Client: The target is a ribosomal protein/NADH dehydrogenase domain-containing protein from Mucoraceae: MSAFKSQLKGLKELRLQFCQTSPSSSGLRDFVAKNYVDIKKVNPELPILVREASGVEARAFARFDKGIERKVSLNNASAQDIENALAQLVKSA

The starting nanobody, numbered sequentially, is: QVQLQESGGGLVQPGGSLRLSCAASGFSVAMVDDSWVRQAPGEGREWVSSIPKRPQMFFYAKSVKGRFTIARDNVKNTLYLLMDSLKSDDTAVYYCAKFYQVELVPYQSWGQGTQVTVSS

Backbone model:
């Protein structure tokens, strides 16, 4: 199991926002399709909200204890870049 | 807050079918993740299936894929889990959950659970 998925214990909510058709969101769309199930398997109670909006930049939003929220742009990122970016996002809580 | 009520559980033989329902009462929400989570006796909670956005994106745990179907009826405010080809390993209390935001404030609602028992 990837260490990234085990590192989500402090995370209260993950929100993934992307454009359904734009090439700049393709990495995030692919990441969701390939990784959602494994993340939920390890984190069965973690909300993962998927939000599509026309023309939006690919972004992830992580919410933590005490209302802290952090975000990262994932525009044009590969699926591996996205995994690394999310690992960093949750560590910096 | 949204209130959730599961129904449709029961005793069934292996290979049988059940339909679980989760009726939501209260207001309609724009951003929602609708999920089913189950817990077998003495086990931790296991994620089963989700619809993490509106409309139509469906995910299933590998243990149930091809046998279970999640569906959402937005008119009736009801989430369903259609379970086919049931096995003894599917015995658990099944909970529905709704994760949502109202004016950017996050909320979770969980039902009380409905028992599914698969035994020969």
């Amino acid at each position: 199991m990837s260490a990234f998925k085990s590192q989500l214990k402090g995370l209260k909510e993950l929100r993934l926002q992307f454009c359904q058709t734009s090439p700049s969101s393709s990495g995030l769309r692919d990441f969701v399709a390939k990784n959602y199930v494994d993340i939920k398997k390890v984190n069965p109670e973690l909300p993962i909200l998927v939000r599509e909006a026309s023309g939006v930049e690919a972004r992830a939003f992580a919410r933590f204890d005490k209302g802290i929220e952090r975000k990262v742009s994932l525009n044009n990122a590969s699926a591996q870049d996205i995994e690394n970016a999310l690992a960093q996002l949750v560590k910096s809580a | 807050q949204v209130q959730l009520q599961e129904s449709g559980g029961g005793l069934v033989q292996p290979g049988g079918s059940l339909r679980l329902s989760c009726a939501a009462s209260g207001f309609s929400v724009a951003m929602v993740d609708d999920s089913w989570v189950r817990q077998a006796p003495g086990e931790g909670r296991e994620w089963v299936s989700s619809i993490p956005k509106r409309p139509q994106m469906f995910f299933y745990a590998k243990s149930v894929k091809g046998r279970f179907t999640i569906a959402r009826d937005n008119v009736k405010n009801t989430l369903y889990l259609l379970m086919d080809s049931l096995k003894s390993d599917d015995t658990a209390v099944y909970y529905c959950a709704k994760f949502y935001q109202v004016e950017l404030v996050p909320y979770q609602s969980w039902g009380q659970g409905t028992q599914v028992t698969v035994s020969s």

Consultant: Every structure and outcome here is computed, not measured.

Client: With P52N and F99D, is binding tightened or loosened?

Consultant: Greatly loosened, the prediction says. Binder Pro52 in CDR2 rests against target Tyr36 and Val50, and Phe99 in CDR3 against target Pro47. The variant has no reliable pose, perhaps because polar replacements suit those nonpolar contacts poorly. The starting design remains the baseline.

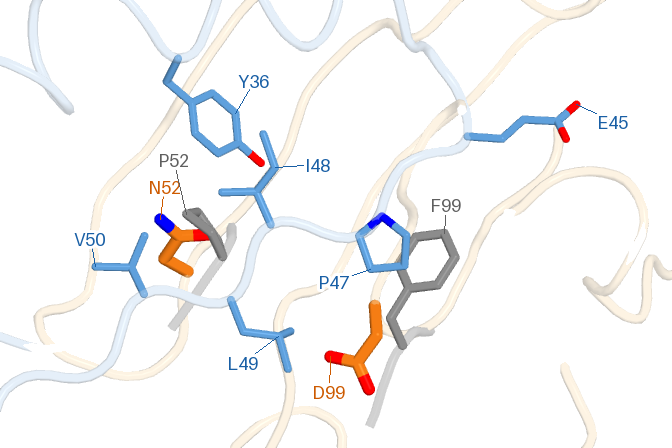
P52N and F99D overlaid on the earlier pose near target Tyr36, Pro47 and Val50, with old side chains gray, new ones orange and target residues blue. These views use one predicted model apiece and draw its polar contacts as dashes; some don't hold up in repeat predictions, and the text doesn't count them.

Client: Weaker or stronger: the binder with S50T and Q101D?

Consultant: Predicted much weaker, with no dependable placement. Binder Ser50 hydrogen-bonds to target Tyr36, while Gln101 grazes target Glu13 and Arg15. Threonine might crowd the tyrosine, or aspartate repel the glutamate.

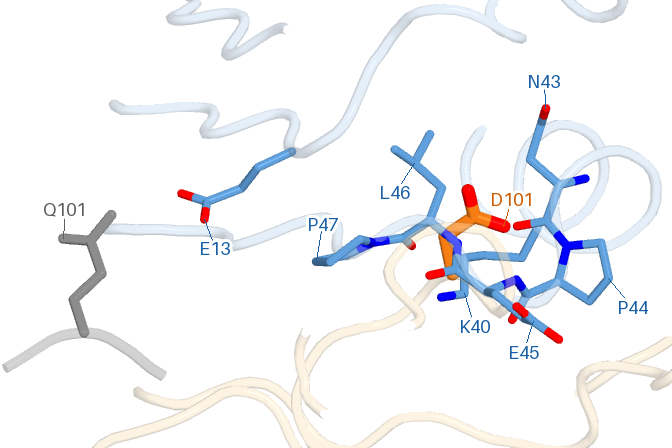
Q101D overlaid near target Glu13 and Pro47.

Client: Should I expect M31E and P106L to boost binding?

Consultant: No, expect little change. In CDR1, Glu31 trades methionine's packing against target Arg15, Leu49 and Arg51 for a salt bridge to Arg51. Binder Leu106 meets target Glu13 and Pro47 instead of Arg63. Neither swap is kept.

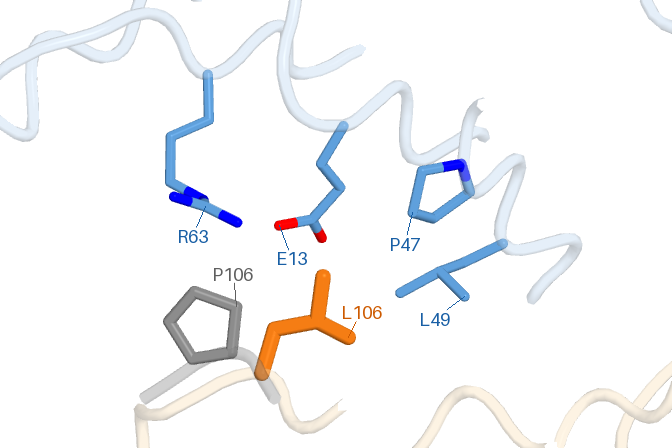
P106L with target Glu13, Pro47 and Arg63.

Client: Does M31E with P55H reduce the binder's hold?

Consultant: No, the modelled hold becomes firmer. Binder Glu31 again pairs with target Arg51, and His55 hydrogen-bonds to target Glu52, where proline had no steady contact. Binder Asp33 also gains a salt bridge to that arginine, so complementary polar contacts plausibly help. Both swaps enter the baseline.

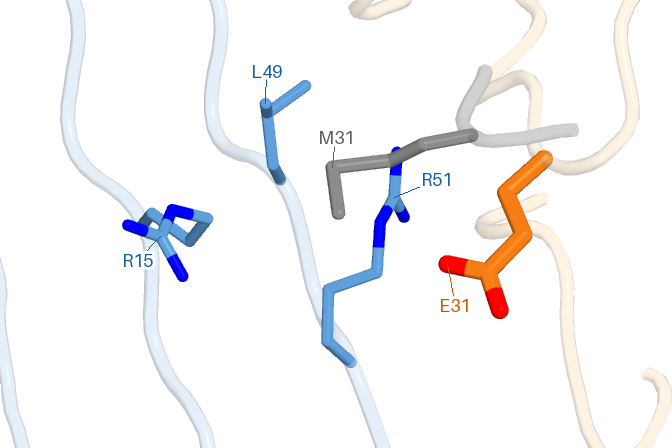
M31E with target Arg15, Leu49 and Arg51.

Client: Were the binder to carry E31D and S50R, how would it fare?

Consultant: Likely far worse than the baseline, with no trustworthy pose predicted. Aspartate shortens the acid reaching target Arg51, and arginine puts a long, charged chain where little serine fits against target Tyr36.

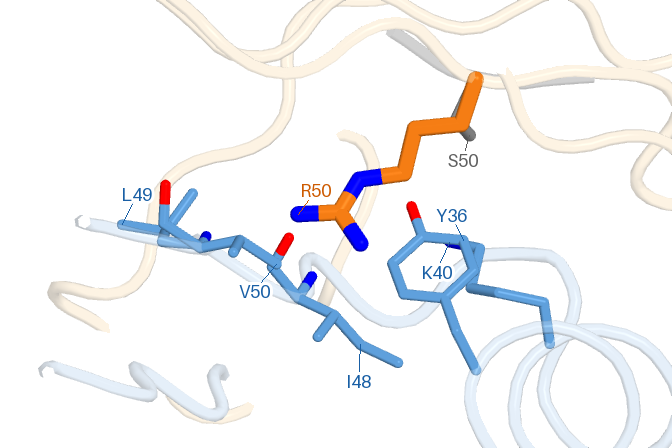
S50R overlaid near target Tyr36 and Lys40.

Client: Give a verdict on E31D with P106G: tighter, looser or the same?

Consultant: About the same, as computed, so the baseline stands. Binder Asp31 keeps the salt bridge to target Arg51, while Gly106 only brushes target Arg63, where proline packed. Aspartate being tolerated here points to S50R as the previous round's problem.

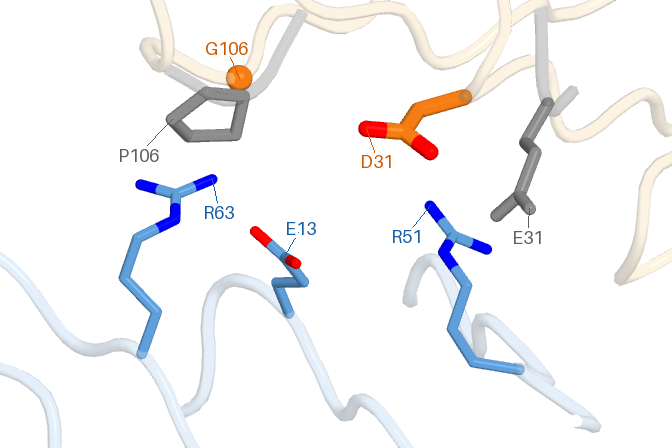
E31D and P106G with target Arg51 and Arg63.

Client: With S50W and H55T, is binding tightened or loosened?

Consultant: Sharply loosened, by the look of the prediction, and the pose is uncertain. Tryptophan removes the hydroxyl that bonds to target Tyr36 and adds considerable bulk. Threonine may be too short to reach target Glu52 as histidine does.

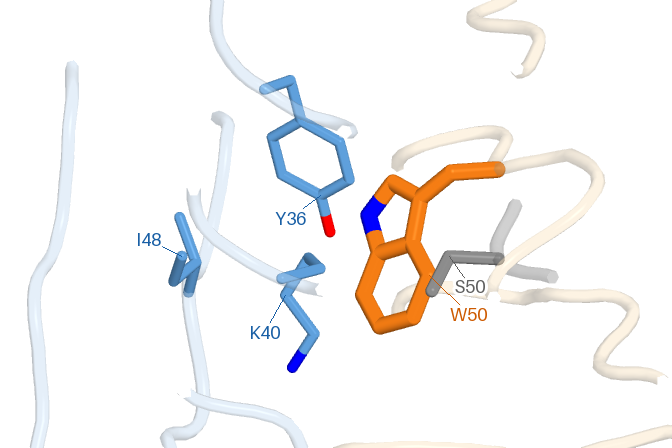
S50W with target Tyr36, Lys40 and Ile48.

Client: Weaker or stronger with D33F and S50E?

Consultant: Far weaker in the model, without a convincing pose. Phenylalanine cannot reproduce binder Asp33's salt bridge to target Arg51 or its hydrogen bond to the target's Val50 backbone. Glutamate adds length and charge beside target Tyr36.

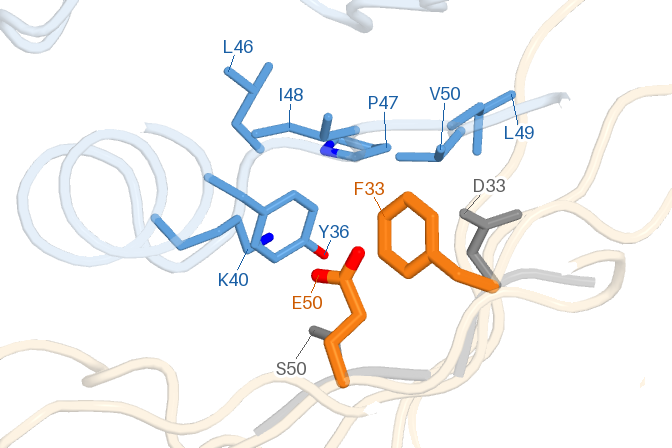
D33F and S50E overlaid near target Tyr36, Leu49 and Val50.

Client: Should I expect a boost from S50A and F99M?

Consultant: No, expect a steep decline, with no settled pose. Alanine is small but cannot hydrogen-bond to target Tyr36, and methionine replaces a rigid ring against target Pro47 with a flexible chain. Either loss could matter.

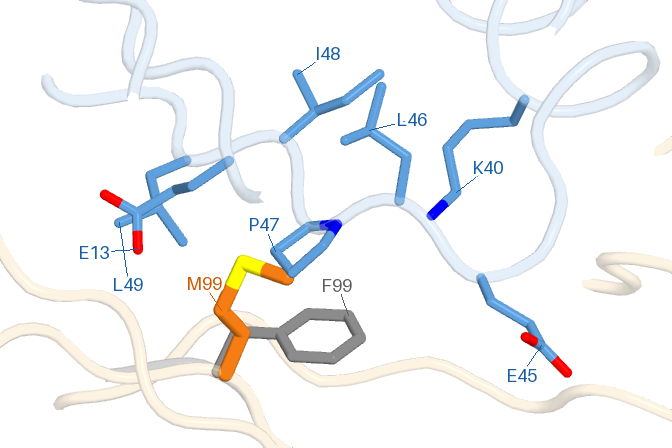
F99M overlaid near target Glu13, Pro47 and Leu49.

Client: Do M57W and Q101Y reduce the hold?

Consultant: No, the predicted hold is firmer. Binder Met57 touches only target Val50, whereas Trp57 spreads across target Phe18, Arg29, Val32, Ala33, Val50 and Glu52, hydrogen-bonding to the last. Its broad ring seems suited to this largely nonpolar patch with charged edges. Binder Tyr101 keeps glutamine's contacts with target Glu13 and Leu49 and adds a hydrogen bond to Arg15. Binder Asp33 loses its polar links, but both swaps join the baseline, sharing the credit.

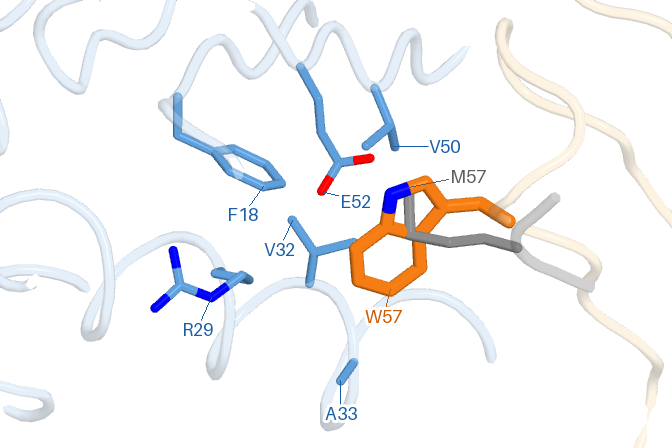
M57W with target Phe18, Arg29, Val32, Ala33, Val50 and Glu52.

Client: How would the binder fare carrying F59Y and P106S?

Consultant: Likely far worse than the baseline; no reliable pose is predicted. Binder Phe59 lies against target Val32, Tyr36 and Val37, where a hydroxyl may be costly to bury. Serine also removes the proline ring resting on target Arg63.

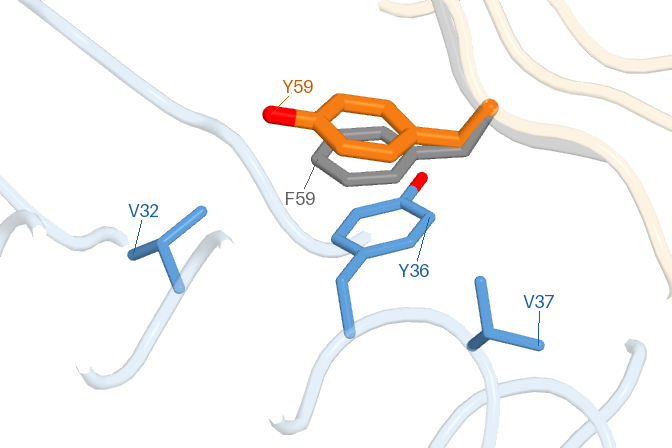
F59Y overlaid near target Val32, Tyr36 and Val37.

Client: Your verdict on S50R with K53R?

Consultant: Much looser, as modelled, with the placement unresolved. Arginine again replaces the small partner of target Tyr36. Binder Lys53 already sits near the like charge of target Arg51, which another arginine would presumably not relieve.

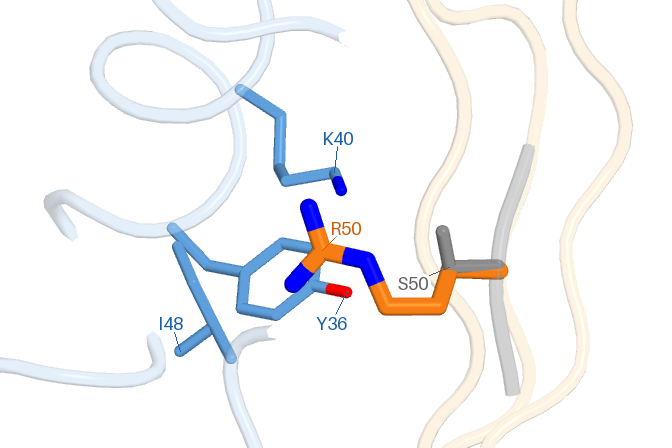
S50R overlaid near target Tyr36, Lys40 and Ile48.

Client: Do E31D and W57G tighten or loosen binding?

Consultant: They loosen it greatly in the prediction, leaving no credible pose. Glycine deletes the whole ring covering target Phe18, Val32 and their neighbours. Since Asp31 was tolerated in an earlier binder, losing tryptophan is the likelier cause.

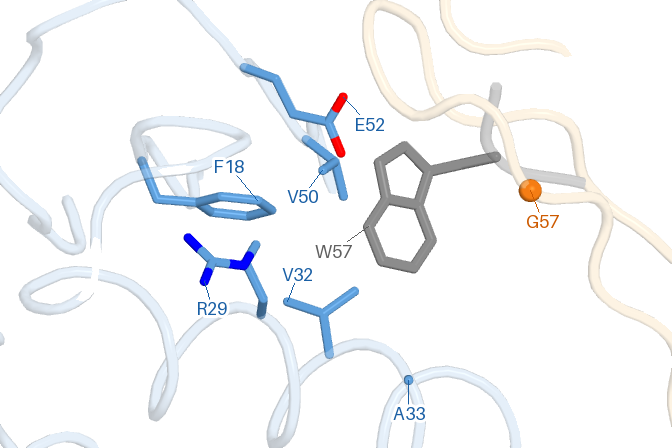
W57G with target Phe18, Val32 and Val50.

Client: Weaker or stronger with D33I and Y101K?

Consultant: Predicted far weaker, with no clear pose. Binder Asp33 and Tyr101 both touch target Leu49, and the tyrosine bonds to target Glu13 and Arg15. Lysine might suit that glutamate yet repel the arginine, while branched isoleucine may fit poorly.

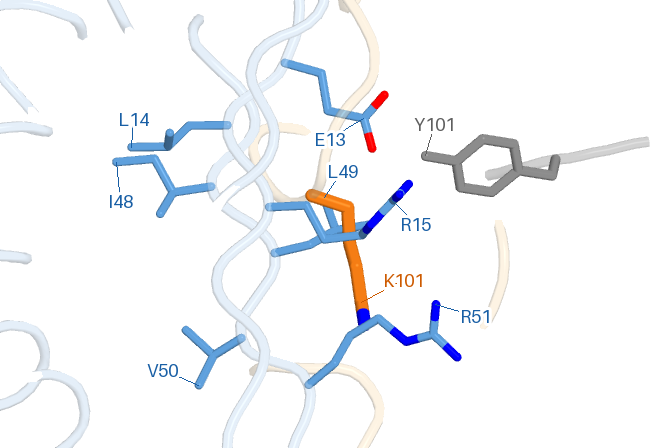
Y101K overlaid near target Glu13, Arg15 and Leu49.

Client: Should I expect R54K and P106A to boost binding?

Consultant: No, expect a large decline and no dependable pose. Binder Arg54 has no steady target contact, and Pro106, which leans on target Arg63, has been replaced before without evident cost. The contacts don't explain this round.

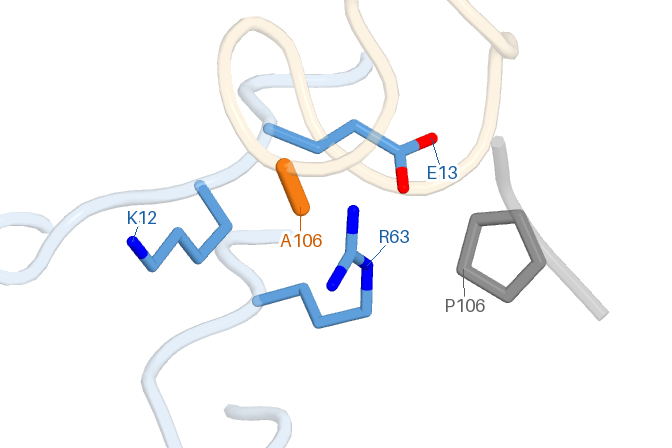
P106A overlaid near target Lys12, Glu13 and Arg63.

Client: Do S50Y and F59W reduce the hold?

Consultant: Yes, the computed hold is greatly reduced, and the pose is in doubt. Binder Ser50 and Phe59 both nestle against target Tyr36, so enlarging both may overcrowd that helix face.

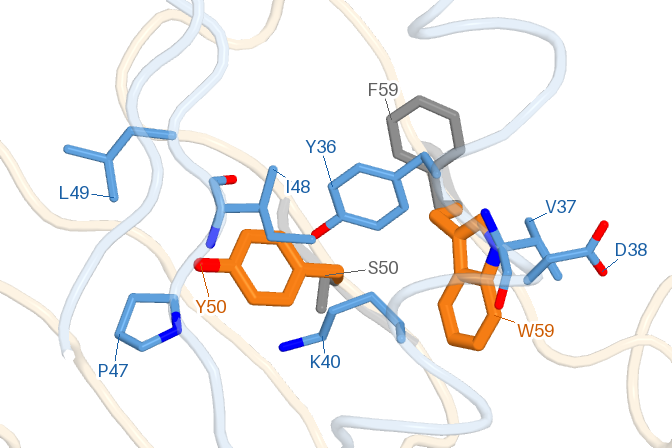
S50Y and F59W overlaid near target Tyr36 and Val37.

Client: Were it to carry S50Y and K53L, how would it fare?

Consultant: Far worse than the baseline is the prediction, with no firm placement. Leucine removes a positive charge beside target Arg51, but any relief may be outweighed by tyrosine crowding target Tyr36.

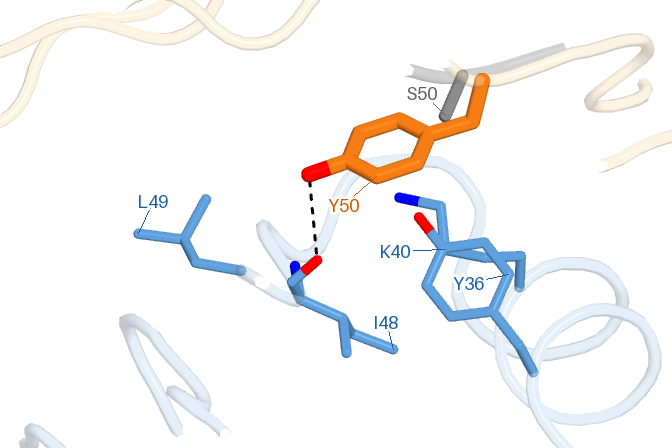
S50Y with target Tyr36, Lys40 and Ile48.

Client: Tighter, looser or the same with P52I and Y101L?

Consultant: Looser, as predicted. Binder Ile52 keeps proline's contacts with target Tyr36 and Val50. Binder Leu101 touches target Leu49 and Arg51 but forfeits the hydrogen bonds to Glu13 and Arg15. That loss is a plausible cause, though neither swap is isolated.

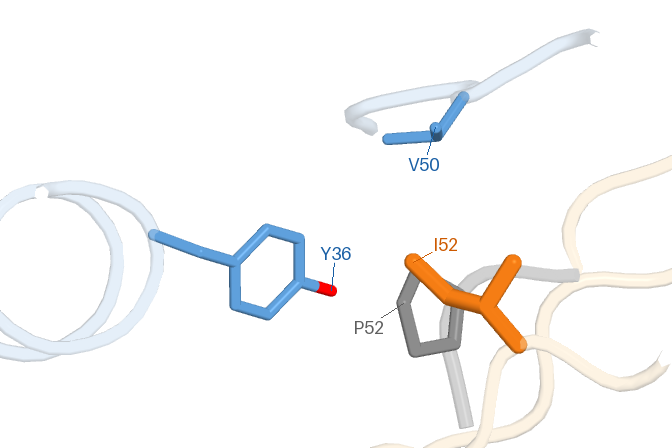
P52I near target Tyr36 and Val50, with the old binder overlaid on the new pose.

Client: With W57I and F99E, is binding tightened or loosened?

Consultant: Greatly loosened, by the look of the model. Binder Ile57 merely grazes target Glu52, giving up tryptophan's broad coverage. Binder Glu99 gains a salt bridge to target Arg63, but loses phenylalanine's contact with target Leu49 and approaches the like charge of Glu13.

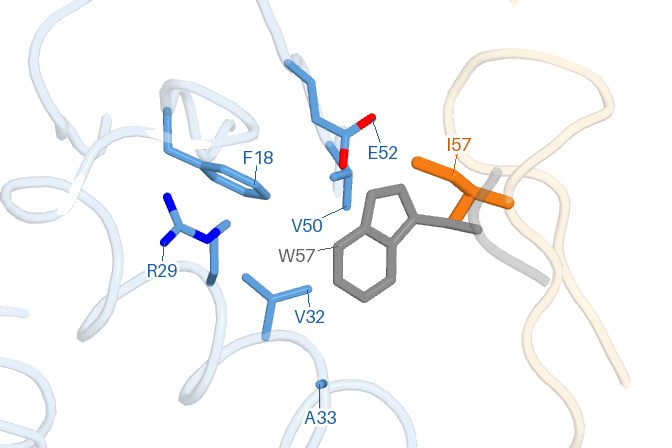
W57I with target Phe18, Val50 and Glu52.

Client: Which design comes out best overall?

Consultant: The one carrying M31E, P55H, M57W and Q101Y, predicted to bind far better than the start: QVQLQESGGGLVQPGGSLRLSCAASGFSVAEVDDSWVRQAPGEGREWVSSIPKRHQWFFYAKSVKGRFTIARDNVKNTLYLLMDSLKSDDTAVYYCAKFYYVELVPYQSWGQGTQVTVSS

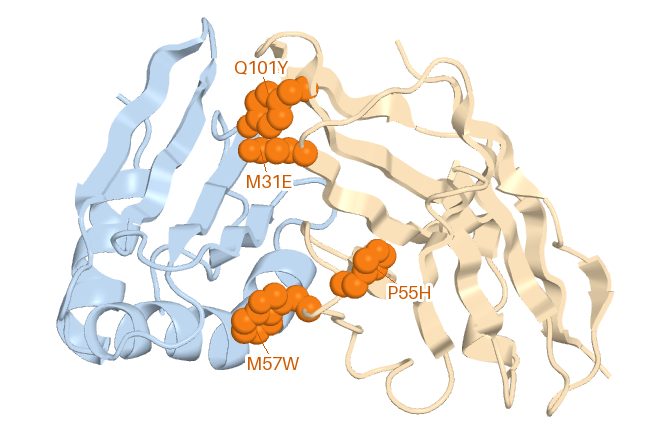
The final complex, target pale blue and binder pale orange, with changed side chains as orange spheres.

Client: What does this target want from a binder?

Consultant: The predictions favor tryptophan at binder position 57 over the target patch around Phe18 and Val50, tyrosine at 101 bridging target Glu13 and Arg15, and an acid at 31 facing target Arg51. Binder His55 arrives with a gain, though its contact does not persist in the final complex.

They also favor keeping the binder's small, hydrogen-bonding Ser50 against target Tyr36, and its Phe59 and Phe99 on their mostly nonpolar partners. Every round replacing Ser50 fares far worse. Avoid that, shrinking Trp57, putting an acid at 99 or giving up Tyr101's hydrogen bonds. Because the swaps all come in pairs, each single-position preference remains an inference.